The target is a response regulator transcription factor from Serratia.

Target sequence: MDTINKVIKPSVYIIDEHPIVRDSLATLISSRLGMRVIGSPENNLDLLVEIVNEKPGLIILDVNMSTMKVISSIKRECKNTKILVYSGSNEGVYSRRVSQMGANGFISRKHSFEVLLNAINLIVNDINCFPSYSDHSDGVQLGVFSQLSKREVSIAIALAKGLKNHEISKFFNISAKTVSSHKRNILEKLNIHSVIDLVGLLEVNDIID

Starting minibinder sequence: MEKFEAGDIRLLRYSKGDRALLALIAKRDRGWTLFLFDKDGDYLFHIKSPTLTPEKFEKLAEELLEFV

Every structure and every verdict on binding here came from computation, and none was measured.

The first variant, F4->Q + K56->E, made no real difference to predicted binding. In a binder loop, F4 had rested against the target's K170, whereas glutamine only grazed that residue and E167. Position 56, in the binder's helix, had no stable partner as either lysine or glutamate. The binder moved and its R13 stopped leaning on target F171, apparently at little cost. The starting design remained the incumbent, the design to beat.

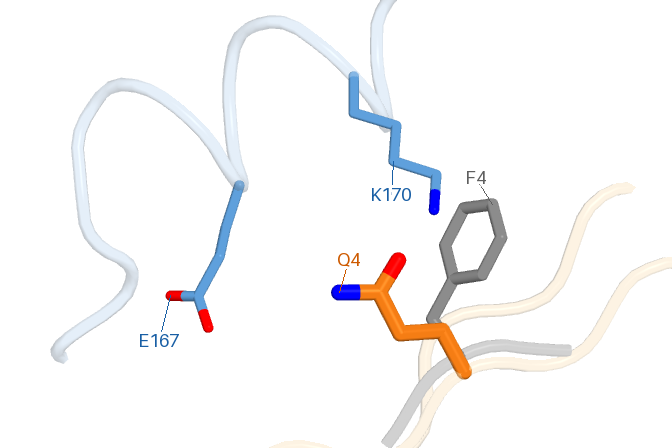
F4->Q near target E167 and K170, with the old binder overlaid on the new pose, the old side chain in gray, the new one in orange and target residues in blue. The close-ups each come from a single predicted structure, whose polar contacts are dashed; the text goes by what most predictions agree on, which may be fewer bonds.

L24->M tightened the binder's predicted hold on the target. From the second strand, leucine had only just reached target A158, K161 and L163, while methionine settled against A158 and K161. Its longer, flexible side chain probably closed a gap that branched leucine could not. The binder also repositioned, bringing its Y43, F45 and H46 against target Y133, V115 and S132, respectively. This variant became the incumbent.

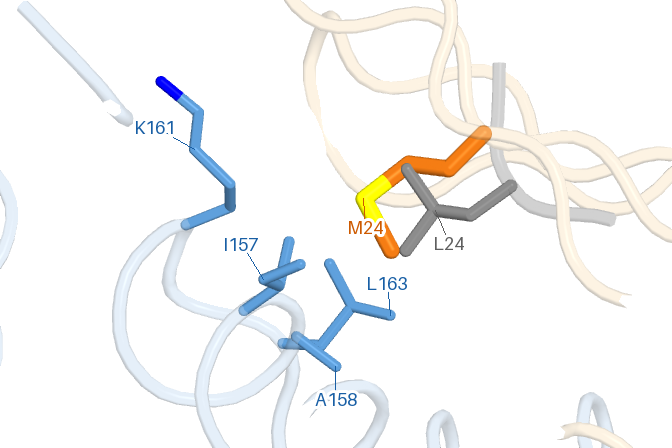
L24->M beside target I157, A158, K161 and L163.

A26->Q + E63->F gave a worse predicted binder than the incumbent. On the second strand, glutamine kept alanine's contact with target K161 and added a hydrogen bond to it. In the helix, E63 had sat near the target's D2, a like charge, and phenylalanine lay against target N121 instead. Elsewhere, binder I47 traded target L122 for C129, and new hydrogen bonds formed to the target backbone. Much of this looked favorable, so the contacts did not explain the loss. Neither mutation was kept.

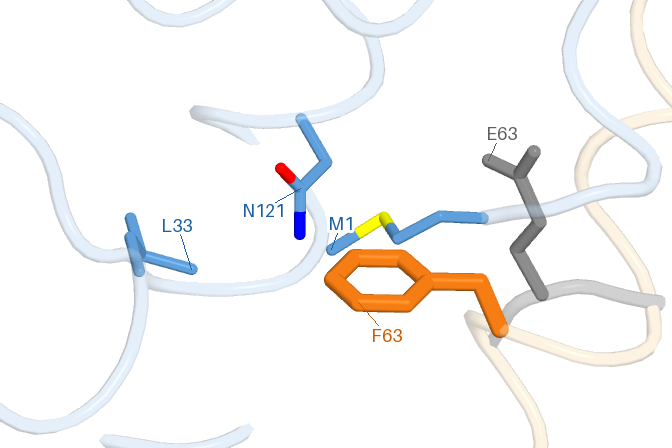
E63->F with target M1, L33 and N121, the old binder overlaid on the new pose.

Set against the incumbent, A6->V + D29->K came out better in the prediction. Both positions lay in binder loops. A6 had merely brushed target L163 and E167, and the larger valine made fuller contact with E167. D29 had placed a negative charge close to the target's D209; lysine preserved the backbone hydrogen bond to that residue and lay alongside it. Relief of charge repulsion and a snugger fit were both plausible causes, though neither mutation was tested alone. Both were carried forward.

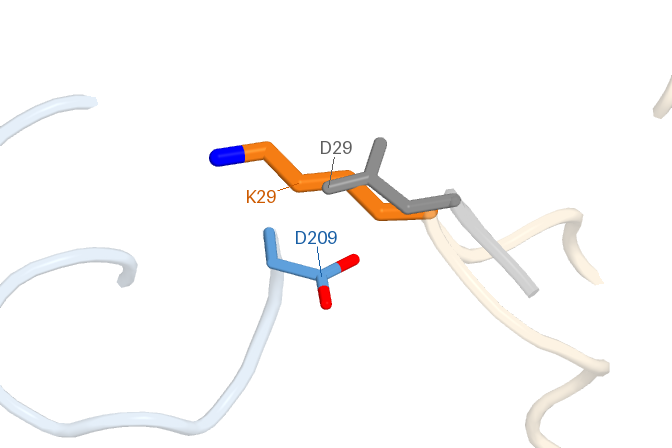
D29->K next to target D209.

The model estimated that L11->F + R28->I greatly diminished binding. On the first strand, phenylalanine touched the same target residues as leucine, L163 and F171. In the loop, isoleucine stayed against target D209 but could not replace arginine's salt bridge. The binder shifted, separating its I9, M24 and F45 from target L163, A158 and N118, respectively. The lost charge pair, the bulkier ring or both may have been responsible, and the incumbent stood.

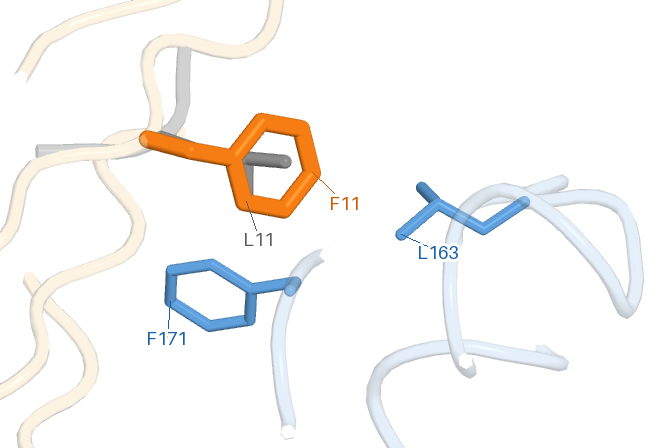
L11->F with target L163 and F171.

The next variant carried L44->T, and predicted binding was essentially unaffected. On the fourth strand, leucine had only skimmed target V140, and threonine found no lasting partner. Although the binder moved, there seemed to be little side-chain contact to lose. The incumbent kept its leucine.

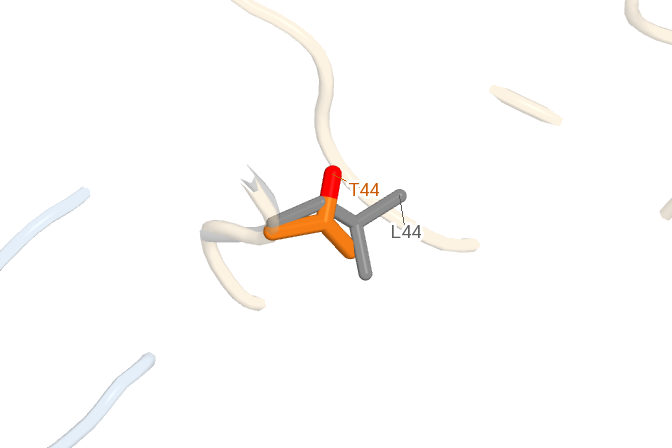
L44->T, with no target residue near enough to be drawn.

F4->Y made predicted binding neither clearly stronger nor weaker. In the incumbent, this loop phenylalanine lay against target K170 and F171. Tyrosine kept the first contact and swapped the second for a hydrogen bond to the F171 backbone. A hydrogen bond that competes with water often adds little, which may explain the even trade. The mutation was not adopted.

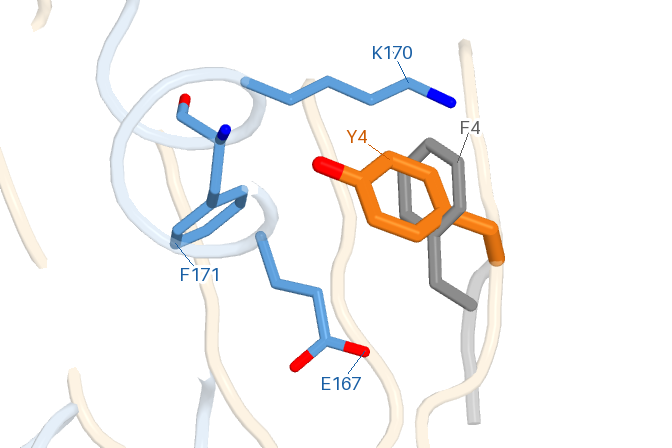
F4->Y among target E167, K170 and F171.

A26->D + Y43->V left the modelled grip looser than the incumbent's. Aspartate added a salt bridge to alanine's old neighbor, target K161. In the binder loop before the fourth strand, Y43 had covered target V153 and I157 and made backbone hydrogen bonds with K150 and S154. Valine retained only the bond to S154. Uncovering that hydrophobic patch could have outweighed the new charge pair, but the aspartate might have carried its own cost. Both mutations were dropped.

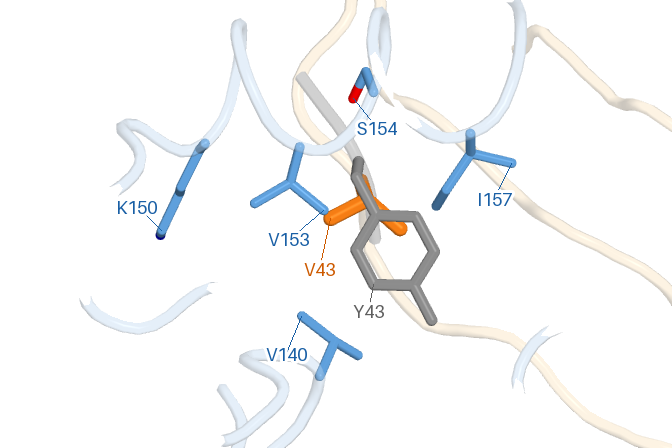
Y43->V with target V140, K150, V153, S154 and I157.

D42->N + L52->D produced a poorer binder in the prediction. Both mutations fell in loops. D42 had formed a salt bridge with target R151, whereas neutral asparagine bonded to that residue's backbone and stayed against K150. L52 had nestled against target I127, and aspartate made no consistent contact. The binder shifted, having given up both a charge pair and a hydrophobic contact, either of which could have mattered. The incumbent was unchanged.

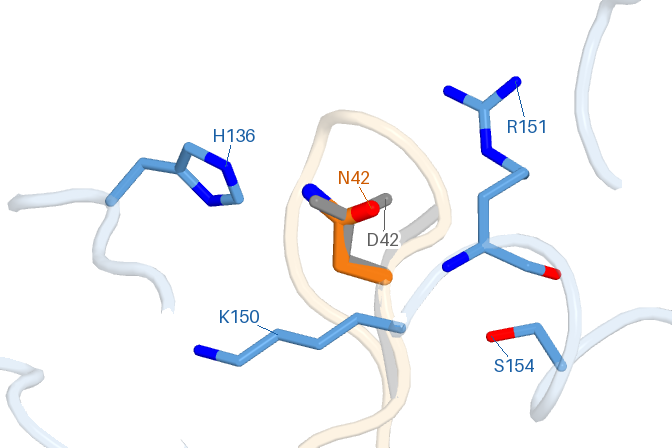
D42->N near target H136, K150, R151 and S154, the old binder overlaid on the new pose.

Compared with the incumbent, E63->A + L64->K was computed to bind better. In the binder's helix, alanine gave up glutamate's contact with target I4, and lysine met target N121 where leucine had met N118. The binder settled differently: its L34, Y43 and F45 gained target L122, Y133 and P131, respectively, while its F4, V6 and A26 each lost a contact. The benefit may have come from this reseating more than from either side chain directly. The pair joined the incumbent.

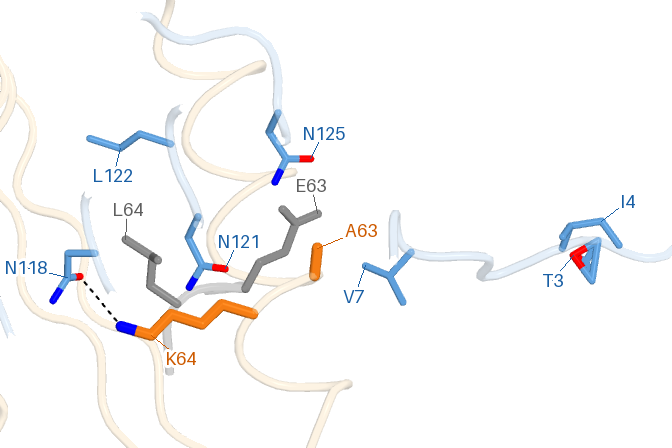
E63->A + L64->K with nearby target residues including I4, N118, N121, L122 and N125.

By the model's estimate, Y43->E sharply reduced binding. The loop tyrosine had been touching target Y133, S134, V153 and I157, with hydrogen bonds to S132, K150 and S154. Glutamate sustained none of these. As the binder moved, its F45 also lost target C129 and P131, and its M24 lost K161. A charged carboxylate was probably a poor substitute for an aromatic ring in this partly hydrophobic site. Tyrosine stayed.

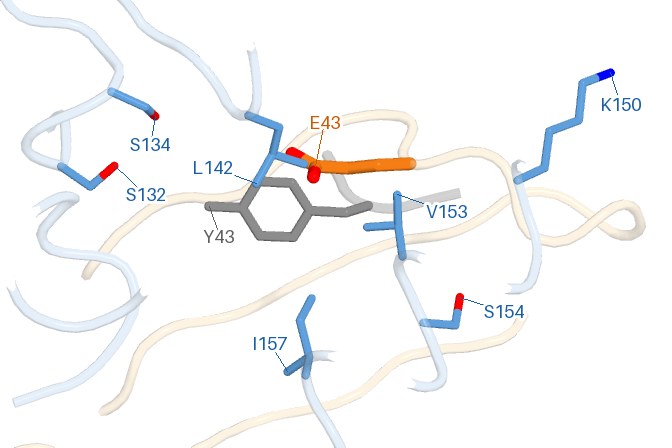
Y43->E with target residues including S132, S134, K150, V153, S154 and I157.

Y43->W was examined next, and it lowered predicted binding, though less severely than glutamate had. Tryptophan preserved the contacts with target Y133, V153 and I157 and the backbone bond to S154. It lost the S134 contact and the hydrogen bonds with S132 and K150. This suggested that an aromatic ring did part of the job, while tyrosine's size and hydroxyl completed the fit. The incumbent held.

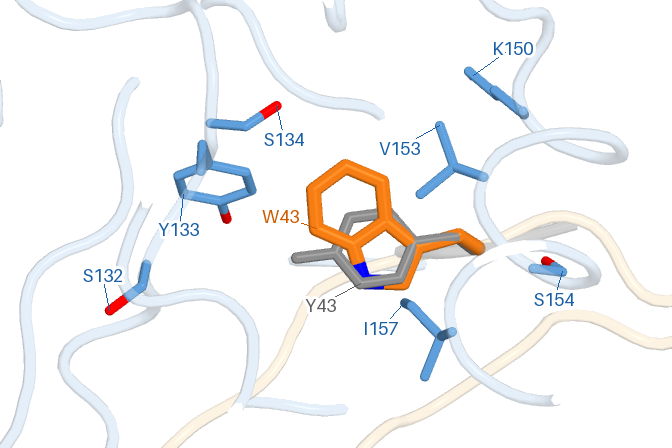
Y43->W with target residues including S132, Y133, K150, V153 and I157.

F45->G + K64->L made predicted binding weaker. From the fourth strand, F45 had spanned target V115, N118, L122, C129, P131 and Y133, all of which glycine left behind. Restoring leucine in the helix removed lysine's contact with target N121 and supplied no replacement. The binder moved, and its H46 lost a backbone hydrogen bond with target S132. Removing the ring and loosening the strand was a plausible explanation, but the effect could not be separated from the reversal at position 64. Neither mutation was retained.

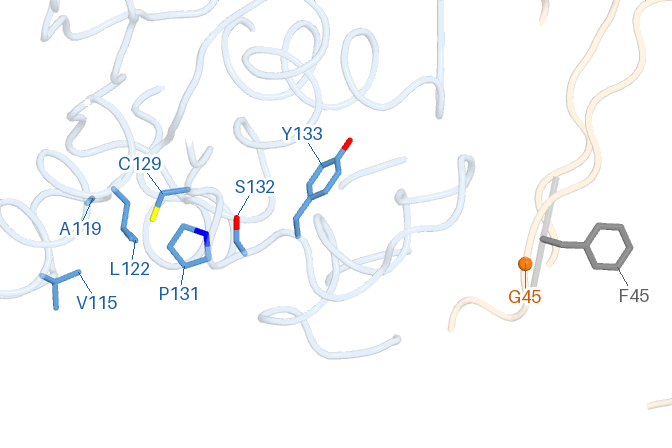
F45->G facing target residues including V115, L122, C129, P131 and Y133.

L60->N left the predicted hold far looser than the incumbent's. This helix leucine had sat against target L122 and N125. Asparagine instead met target N128 and Y133, with a backbone hydrogen bond to N128, in a rearranged complex. New contacts appeared, but binder L34, Y43 and F45 parted from target L122, Y133 and V115, respectively. Leucine's nonpolar side chain probably helped seat the helix in a way that a polar amide could not, and it was kept.

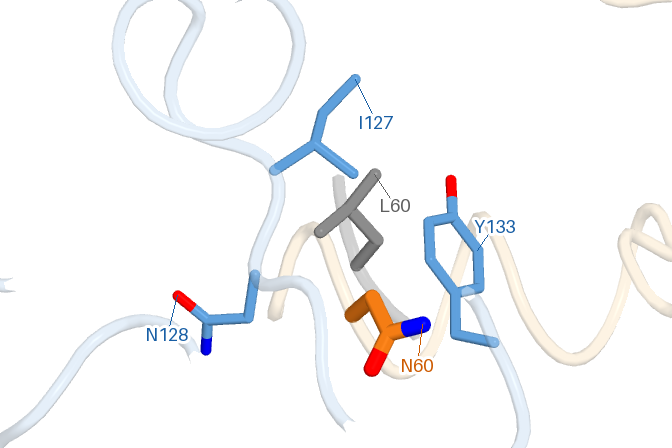
L60->N near target I127, N128 and Y133, the old binder overlaid on the new pose.

K56->L brought no appreciable change in predicted binding. By now this helix lysine touched target I127 and formed a hydrogen bond to the backbone of D126. Leucine kept the contact and lost the bond, suggesting that the bond was worth little or was offset by a more hydrophobic fit. The incumbent stayed in place.

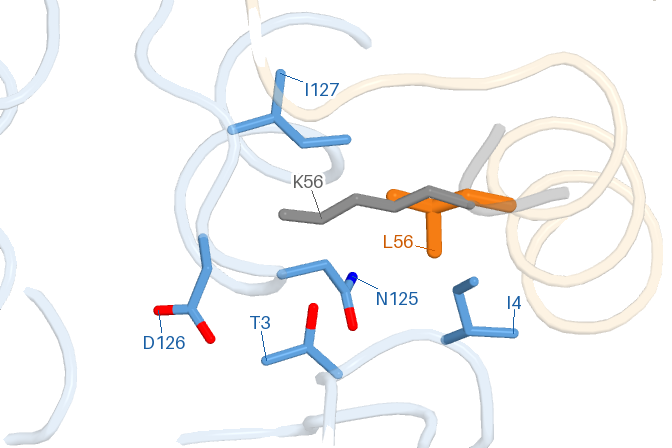
K56->L with target T3, I4, N125, D126 and I127.

The best design overall carried A6->V + L24->M + D29->K + E63->A + L64->K. It was predicted to bind far better than the starting design, and its interface was modelled with confidence.

Final sequence: MEKFEVGDIRLLRYSKGDRALLAMIAKRKRGWTLFLFDKDGDYLFHIKSPTLTPEKFEKLAEAKLEFV

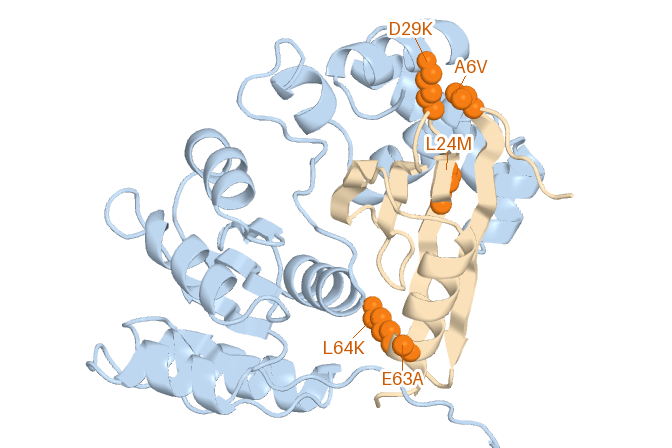
The whole final complex, with the target in pale blue, the binder in pale orange and the side chains that differ from the start as orange spheres.

Against this target, the predictions favored a broad hydrophobic face with well-matched charges in the loops. The clearest preferences, each tested alone, were for binder Y43 against target Y133, V153 and I157, binder L60 against target L122 and N125, and a flexible M24 reaching target A158, K161 and L163. Binder F45 appeared to be another aromatic anchor, although it was only changed in a pair. In the final model, binder L11, L22 and F37 also covered the patch around target F171 and F172.

Paired mutations pointed, less directly, to positive residues at binder positions 28 and 29 near target D209, an acid at 42 for target R151, a nonpolar residue at 52 for target I127, and alanine with lysine at 63 and 64. Binder positions 4, 44 and 56 tolerated the substitutions tried, without gain. The predictions argued against replacing Y43, even with a larger ring, and against a polar residue like asparagine at 60. Variants that stripped F45 or broke the salt bridges of R28 or D42 also fared worse, and extra polar bonds from position 26 did not rescue the variants that carried them.